# Nanobody replacements against the MRH domain of mannose 6-phosphate receptor-like protein 1

The binder covered a largely hydrophobic stretch of β-strands, bordered by charged and aromatic residues, on the MRH domain of mannose 6-phosphate receptor-like protein 1 from Eremothecium gossypii.

Target sequence: PFCAVRNRSTGSYIDLSPLASNVSGTPPNWLVRGWQYGANFTLGVCTSPLGDGPAAYYSDTGRRVSIGRVATTPRYTGKKLTLTYEGGDLCPNRVDRKSSLLYFVCDRDIHTIAQVSLLGVLHNCSYLFEVRSVHACAA

Starting nanobody (VHH): EVQLVESGGGLVQPGGSLTLSCAASGFTFRITFMAWYRQAPGKKRELVAFIYDEDMIDYMDSVKGRFTISRDNAKNSVYLQMNSLRAEDTAVYYCAAKDKSGYDPSWGQGTLVTVSS

In silico complex, binder last:
């Protein structure tokens, strides 16, 4: 799956595929601390950490809880560069399904391929993450 | 040492308004993320509103149209204007902030908002 986008307003091409590719034989994924939410999250970028199934999830009493599958390619909404995961397990309202939104931020100063952190959780249903990476920067 | 100091909480009747303020200090770099979270008794802390830099703003659905987040970068402060308050808005409200070096947000001690007739 394609993991890149062109910013139509600037013409810049952003290629996030280094965050999705497995160059070393170990798929890139991130374990993200959940603070007071009682769980740690595992997620990939544009890919599923387990090869198929959820793109992001956590464990609850031994059961994997999906917080979304790859739904979109990266896209701009205004100035925001985002990636959406949808179709996770049911939310507490038993109508909506869990989803994730990844906000990408250019950061030329980090020493890893990316740093992923939790921004928050809305209604135990929508899971918001920050992804800092040089690959989010325009060339 | 990072410090976040909230103020503005209190008791208010349904339909009323409050403004929460939070002053941040001690960050090494420019603060990029500022947010308000809330925690009702017996519940987990949840994000209410955030502002990333000055133009990436989002809110939980139940407060959209009623709450407005804003920031003053000269004062390293974030505000939450809360209008049309409802009983379900009752919670301890926590200010949070990060600079680019932070993995997790830094938190304030919280300010209690009680909406009761």
């Amino acid at each position: 799956p394609f993991c890149a986008v062109r910013n139509r307003s600037t013409g810049s091409y952003i290629d996030l595929s280094p965050l999705a590719s497995n160059v070393s034989g170990t798929p890139p994924n991130w374990l993200v601390r959940g603070w007071q939410y009682g769980a740690n999250f595992t997620l990939g970028v544009c890919t599923s950490p387990l090869g198929d199934g959820p793109a992001a999830y956590y464990s609850d009493t031994g059961r994997r809880v999906s917080i979304g599958r790859v739904a979109t390619t990266p896209r701009y909404t205004g100035k925001k560069l985002t990636l959406t995961y949808e179709g996770g397990d049911l939310c507490p309202n038993r109508v909506d399904r869990k989803s994730s939104l990844l906000y990408f931020v250019c950061d030329r100063d980090i020493h890893t391929i990316a740093q992923v952190s939790l921004l928050g959780v809305l209604h135990n249903c929508s899971y918001l993450f920050e992804v800092r990476s040089v690959h989010a920067c325009a060339a | 040492e990072v410090q976040l100091v909230e103020s503005g909480g209190g008791l208010v009747q349904p339909g009323g308004s409050l403004t929460l303020s939070c002053a941040a200090s001690g960050f090494t770099f420019r603060i990029t993320f500022m947010a308000w979270y809330r925690q009702a008794p017996g519940k987990k802390r949840e994000l209410v509103a955030f502002i990333y830099d000055e133009d990436m703003i989002d809110y939980m659905d139940s407060v959209k149209g009623r709450f407005t987040i804003s920031r003053d970068n000269a004062k390293n402060s974030v505000y939450l204007q809360m209008n049309s308050l409802r009983a379900e808005d009752t919670a301890v409200y926590y200010c949070a902030a990060k600079d680019k070096s932070g993995y997790d947000p830094s938190w304030g001690q919280g300010t209690l908002v009680t909406v009761s007739s």

All structures and effects on binding were computed by a predictive model, and none was measured. Numbering is sequential along each chain and follows no antibody scheme. Residues belong to the binder unless marked as the target's. Each mutant was built on the best design so far, the incumbent.

## Asp58→Ile/Gly102→His

Against the starting design, the Asp58→Ile/Gly102→His mutant won on predicted affinity. In CDR2, Asp58 had hydrogen-bonded to target Tyr103, whereas isoleucine lay against target Leu122 and Leu128. His102 in CDR3 found no lasting partner. A nonpolar residue plausibly suited the leucine patch better than a carboxylate, although neither replacement was isolated. Both were kept.

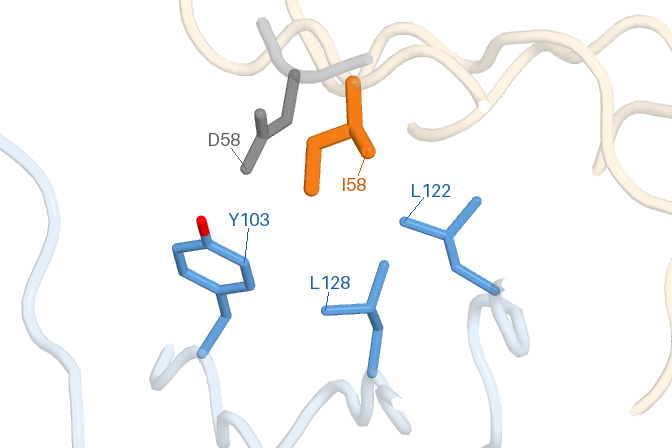
Asp58→Ile near target Tyr103, Leu122 and Leu128, with the old side chain gray, the new one orange and target residues blue. In every panel, a dashed line is a polar contact in that particular model; the text counts only contacts that most of the models share.

## Ile58→Leu/Pro105→Trp

Taken as a pair, Ile58→Leu/Pro105→Trp appeared to disfavor binding in the model. Leu58 touched the same two target leucines. In CDR3, Pro105 had rested on target Trp35, while tryptophan reached target Leu119 and hydrogen-bonded to its backbone. Framework Tyr37 lost its contacts with target Trp35 and Tyr37, so the large ring may have disturbed its neighbors. The pair was dropped.

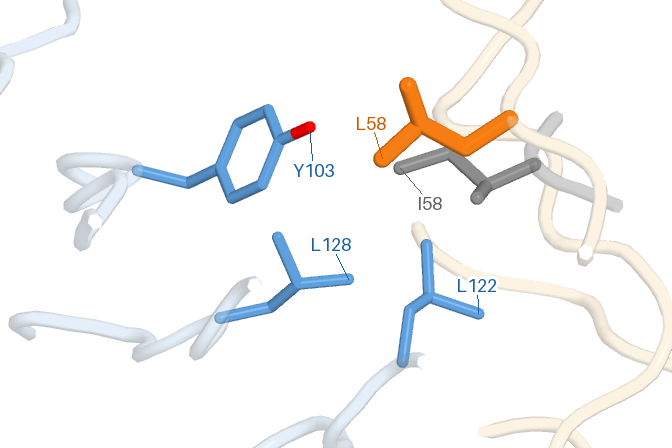
Ile58→Leu beside target Tyr103, Leu122 and Leu128.

## Met56→Phe/Tyr103→Thr

Met56→Phe/Tyr103→Thr, compared with the incumbent, was predicted to enhance affinity. Phe56 in CDR2 kept methionine's contact with target Tyr103 and added target Lys80, whose long aliphatic stem can support a ring. In CDR3, the binder's Tyr103 had leaned on target Arg33, whereas threonine settled against target Gln115 and Ser117. Either new fit could have helped, and both were carried forward.

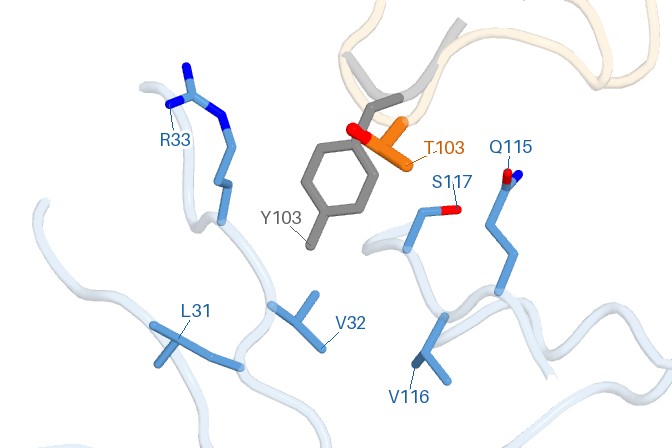
Binder Tyr103→Thr among target Arg33, Gln115, Val116 and Ser117.

## Phe33→Tyr/His102→Arg

For Phe33→Tyr/His102→Arg, computed binding deteriorated sharply relative to the incumbent. Tyr33 in CDR1 sat on target Leu119, as phenylalanine had. His102 had grazed target Gln115, but arginine came close to target Arg33, and repulsion between the two positive charges may have contributed. The incumbent stood.

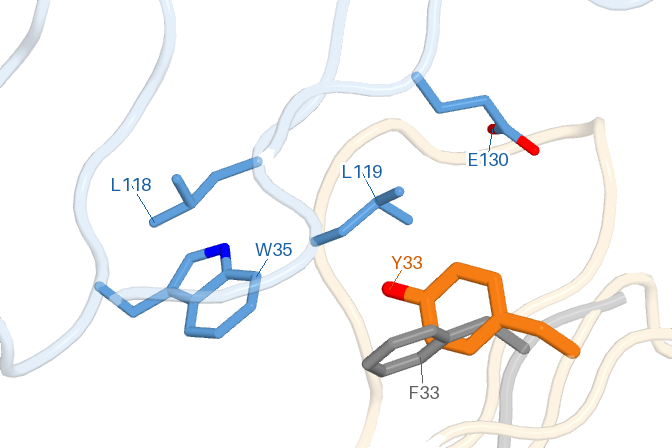
Phe33→Tyr with target Trp35, Leu118, Leu119 and Glu130.

## Phe33→Met/Ile58→Phe

When Phe33→Met/Ile58→Phe was assessed, the modelled binder fell far short of the incumbent. Met33 only brushed target Leu119, and Phe58 retained target Leu128 but lost Leu122. Framework Leu47 also left target Leu122. Flexible methionine may have replaced a flat ring poorly, or the bulk at 58 may have shifted the binder. Neither was kept.

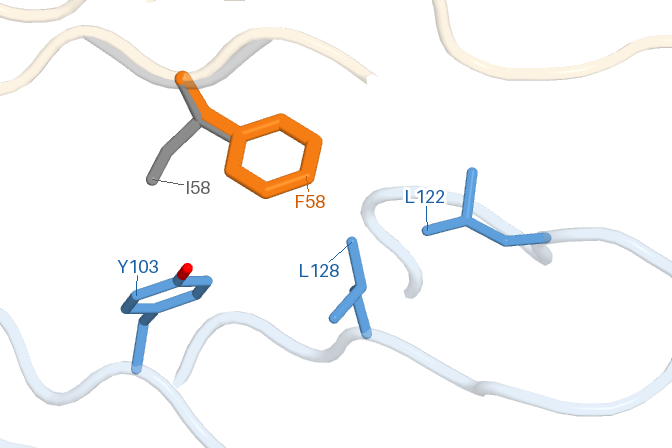
Ile58→Phe near target Tyr103, Leu122 and Leu128, with the old binder superimposed on the new pose.

## Ile31→Pro/Phe33→Tyr/His102→Arg

The Ile31→Pro/Phe33→Tyr/His102→Arg mutant beat the incumbent on predicted affinity. Tyr33 kept its ring on target Leu119 and now hydrogen-bonded to that residue's backbone, while Arg102 merely skimmed target Gln115. The same two replacements had fared badly without Pro31, so proline made the difference in this background. Neither isoleucine nor proline at 31 held a target contact, which suggested an indirect effect, perhaps a restrained CDR1 that positioned the tyrosine hydroxyl. All three were adopted.

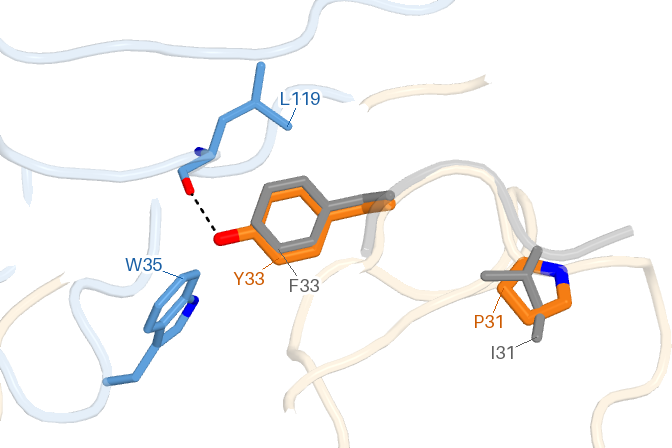
Phe33→Tyr and Ile31→Pro with target Trp35 and Leu119.

## Ile58→Tyr/Lys100→Thr/Thr103→Tyr

Taken together, Ile58→Tyr/Lys100→Thr/Thr103→Tyr appeared to strongly disfavor modelled binding. Lys100 in CDR3 had formed a salt bridge with target Asp109, made a backbone hydrogen bond to target Gln115 and lain along target Arg132. Short, neutral threonine kept only a trace of the last contact. Tyr103 lost threonine's contact with target Ser117, while Tyr58 still reached both leucines. Losing the lysine seemed the likeliest cause, though it was not isolated. All three were discarded.

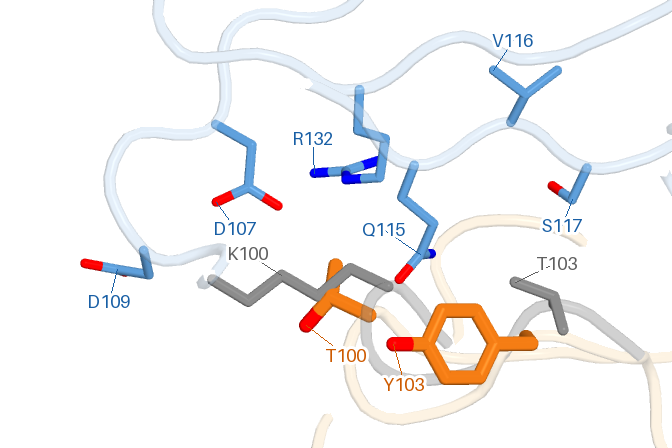
Thr103→Tyr and Lys100→Thr near target Asp109, Gln115, Ser117 and Arg132.

## Ile58→Ala/Arg102→Leu/Asp104→Pro

Ile58→Ala/Arg102→Leu/Asp104→Pro was predicted to reduce affinity greatly compared with the incumbent. Pro104 in CDR3 stayed on target Trp35 but gave up aspartate's salt bridge with target Arg33. Ala58 scarcely reached target Leu122, and Leu102 had no stable contact. Proline may also have distorted the loop, but the three effects could not be separated. None was retained.

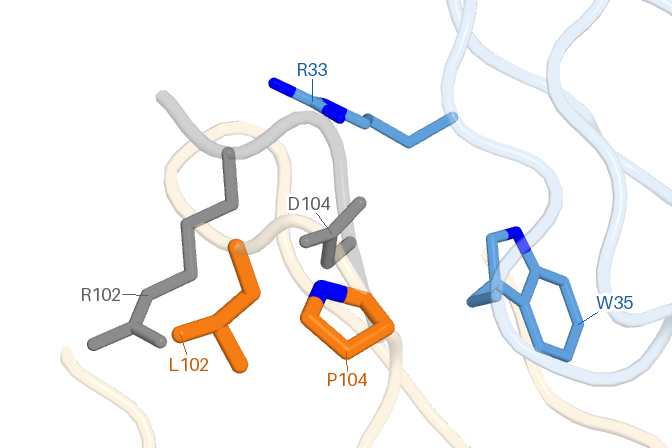
Asp104→Pro and Arg102→Leu with target Arg33 and Trp35.

## Tyr33→Ala/Tyr52→Trp

With Tyr33→Ala/Tyr52→Trp, expected binding fell far below the incumbent's. Alanine surrendered the hydrogen bond and most of the packing at target Leu119. Tyr52 in CDR2 had touched target Tyr103, Val105 and Leu119 while hydrogen-bonding to target Glu130 and Arg132. Tryptophan kept much of this and reached target Lys80, but lost Leu119 and Arg132. Both replacements thus withdrew from the same leucine, a plausible cost, and were rejected.

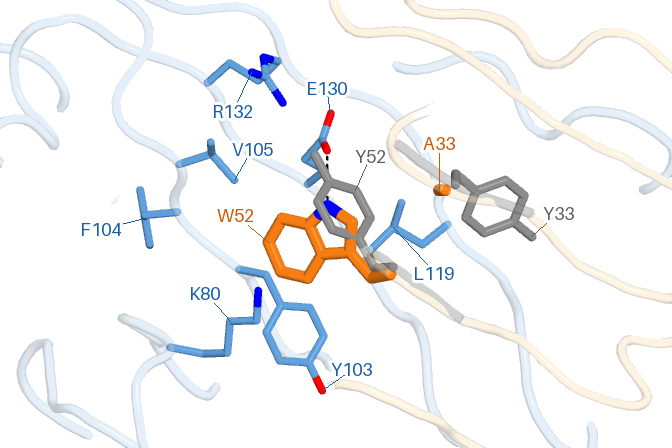
Tyr52→Trp and Tyr33→Ala among target Lys80, Tyr103, Val105, Leu119, Glu130 and Arg132.

## Lys98→Tyr/Ser101→Thr/Asp104→Lys

On assessment, Lys98→Tyr/Ser101→Thr/Asp104→Lys was predicted to underperform the incumbent severely. The mutant could not be placed reliably on the target, so its contacts were unknown. In CDR3, Lys98 had paired with target Glu130 and hydrogen-bonded to target Ser117, Asp104 had paired with target Arg33, and Ser101 had hardly touched target Gln115. Removing one charge and reversing another probably spoiled the electrostatic match. The incumbent remained.

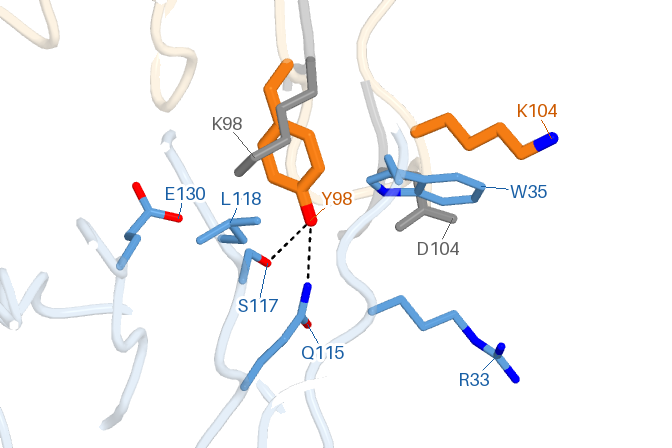
Lys98→Tyr and Asp104→Lys with target Arg33, Trp35, Ser117 and Glu130.

## Tyr33→Ile/Phe50→Leu/Ile58→Met

Against the incumbent, Tyr33→Ile/Phe50→Leu/Ile58→Met lost heavily on predicted affinity. Ile33 still met target Leu119 but had no hydroxyl for its backbone. In CDR2, Leu50 nearly lost phenylalanine's contact with that leucine, and Met58 kept only target Leu128. The result again suggested that target Leu119 was best covered by aromatic rings. The mutant was set aside.

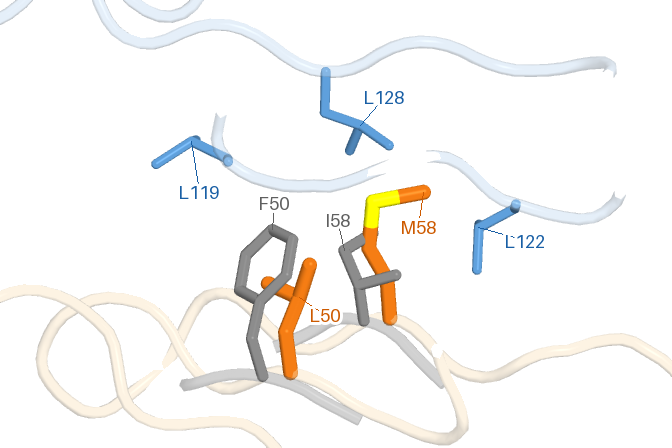
Ile58→Met and Phe50→Leu beside target Leu119, Leu122 and Leu128.

## Arg102→Thr/Thr103→Ile

As a pair, Arg102→Thr/Thr103→Ile appeared to disfavor computed binding. Position 102 grazed target Gln115 before and after. Ile103 kept target Gln115 but lost Ser117, and Lys98 also lost its hydrogen bond to that serine. A small hydroxyl-bearing residue may have suited this polar spot better. Neither replacement went forward.

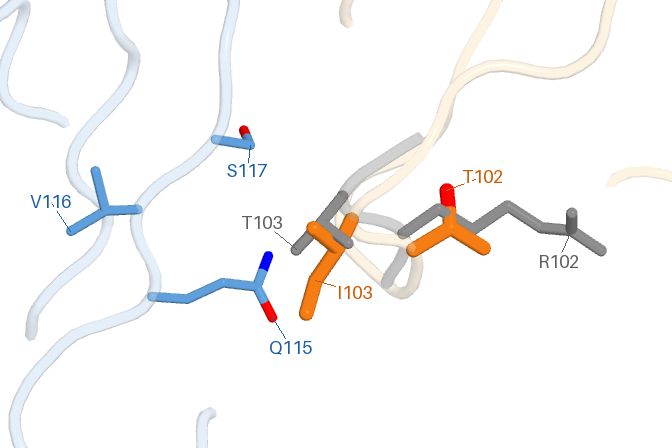
Thr103→Ile and Arg102→Thr near target Gln115, Val116 and Ser117.

## Ile58→Gly/Arg102→Thr

Ile58→Gly/Arg102→Thr was predicted to roughly preserve the incumbent's affinity. Glycine gave up target Leu122 and Leu128, while Thr102 remained marginal at target Gln115. Phe50 moved from target Leu119 to Leu128, perhaps compensating. Isoleucine's packing therefore seemed dispensable here, and any earlier benefit at 58 may have come partly from removing aspartate. The incumbent was retained.

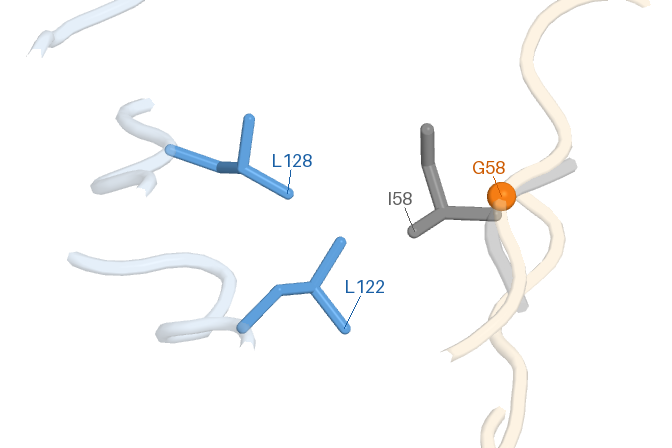
Ile58→Gly with target Leu122 and Leu128.

## Phe29→Tyr

For Phe29→Tyr, predicted binding improved slightly relative to the incumbent. Neither ring at this CDR1 position made a persistent target contact, and framework Arg45 lost its contact with target Gln36. The contacts did not explain the small gain. Tyr29 was kept.

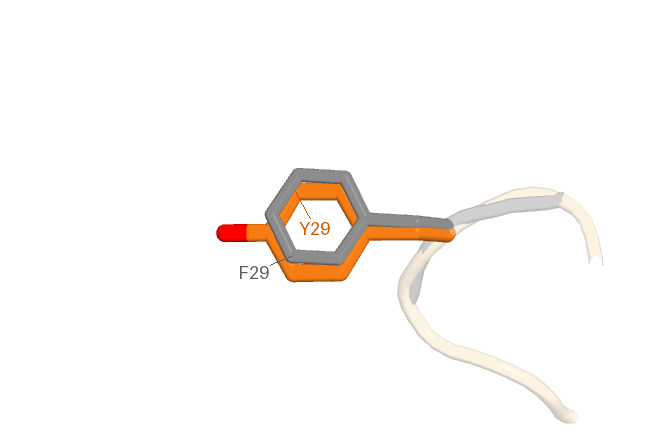
Phe29→Tyr, with no target residue near enough to be drawn.

## Pro105→Leu

When Pro105→Leu was assessed, the modelled binder performed much like the incumbent. Leucine left target Trp35 and only brushed target Gln36, and Asp104 lost its salt bridge with target Arg33. New hydrogen bonds, from binder Tyr37 to target Gln36 and from Asp55 to target Tyr103, may have offset those losses. Proline stayed.

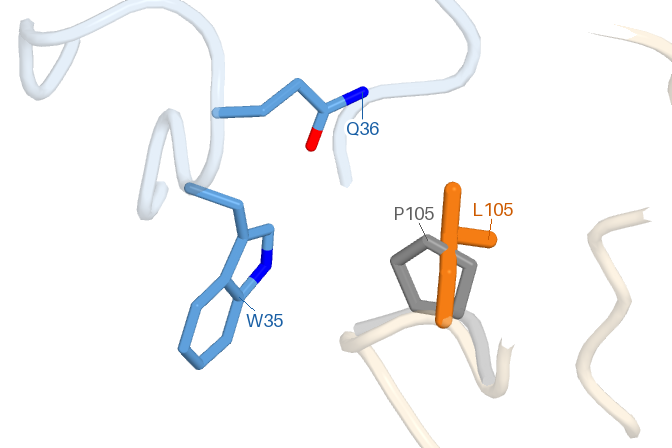
Pro105→Leu beside target Trp35 and Gln36.

## Thr32→Asp/Tyr52→Val/Pro105→Val

The Thr32→Asp/Tyr52→Val/Pro105→Val mutant lost to the incumbent by a wide margin on predicted affinity. No trustworthy bound arrangement emerged. Thr32 in CDR1 had only skimmed target Arg132, and position 105 had tolerated leucine, so suspicion fell on Val52, which lacked tyrosine's reach and hydroxyl. This remained an inference, and all three were dropped.

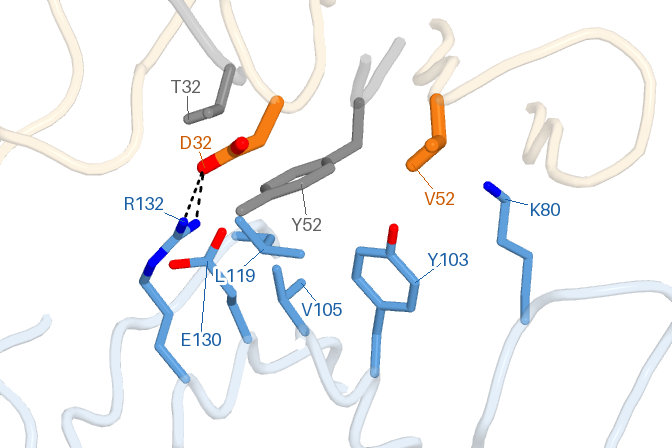
Tyr52→Val and Thr32→Asp with target Tyr103, Val105, Leu119, Glu130 and Arg132.

## Tyr59→Phe

Taken on its own, Tyr59→Phe appeared neutral for predicted binding. Either ring at this CDR2 position made only glancing contact with target Leu122, so the hydroxyl probably contributed little. Arg45 regained target Gln36 without evident benefit. Tyr59 was left in place.

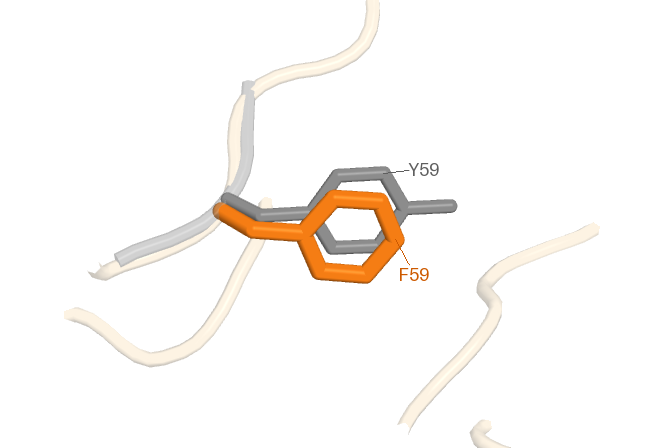
Tyr59→Phe, with no target residue within drawing distance.

## The final design and what the target favored

The best design overall was the Phe29→Tyr mutant, which differed from the start by Phe29→Tyr/Ile31→Pro/Phe33→Tyr/Met56→Phe/Asp58→Ile/Gly102→Arg/Tyr103→Thr. It was predicted to bind far better than the starting nanobody, with a confidently modelled interface.

Final sequence: EVQLVESGGGLVQPGGSLTLSCAASGFTYRPTYMAWYRQAPGKKRELVAFIYDEDFIIYMDSVKGRFTISRDNAKNSVYLQMNSLRAEDTAVYYCAAKDKSRTDPSWGQGTLVTVSS

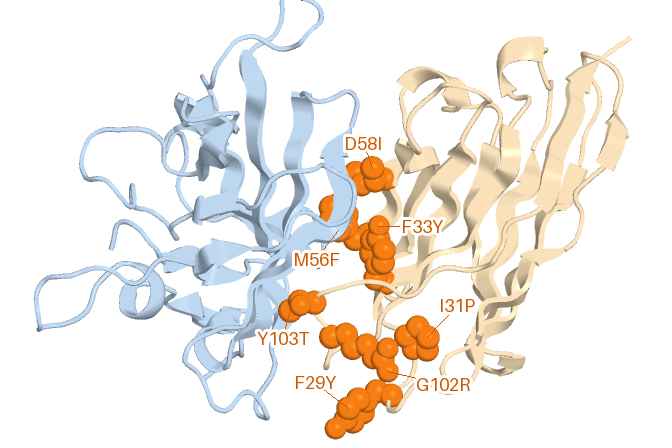
The whole final complex, with the target pale blue, the binder pale orange and side chains that differ from the start as orange spheres.

The predictions favored aromatic cover over the target's strands: Tyr33 and Phe50 on target Leu119, Phe56 on target Lys80 and Tyr103, and Tyr52 linking the hydrophobic patch to target Glu130 and Arg132. Tyr33 and Arg102 were favored together only with Pro31. Position 58 was less clear-cut, since isoleucine fitted the target's leucines but a glycine-bearing mutant tied.

Along the polar edge, the predictions favored Lys98 near target Ser117 and Glu130, Lys100 opposite target Asp109, and small, polar Thr103. Asp104 complemented target Arg33, although one mutant lost that bridge at no net cost.

The changes to avoid, inferred from combined replacements, were removing the rings at 33, 50 or 52, putting tryptophan at 52 or 105, losing either CDR3 lysine, enlarging 103, placing proline at 104, and bringing positive charge close to target Arg33.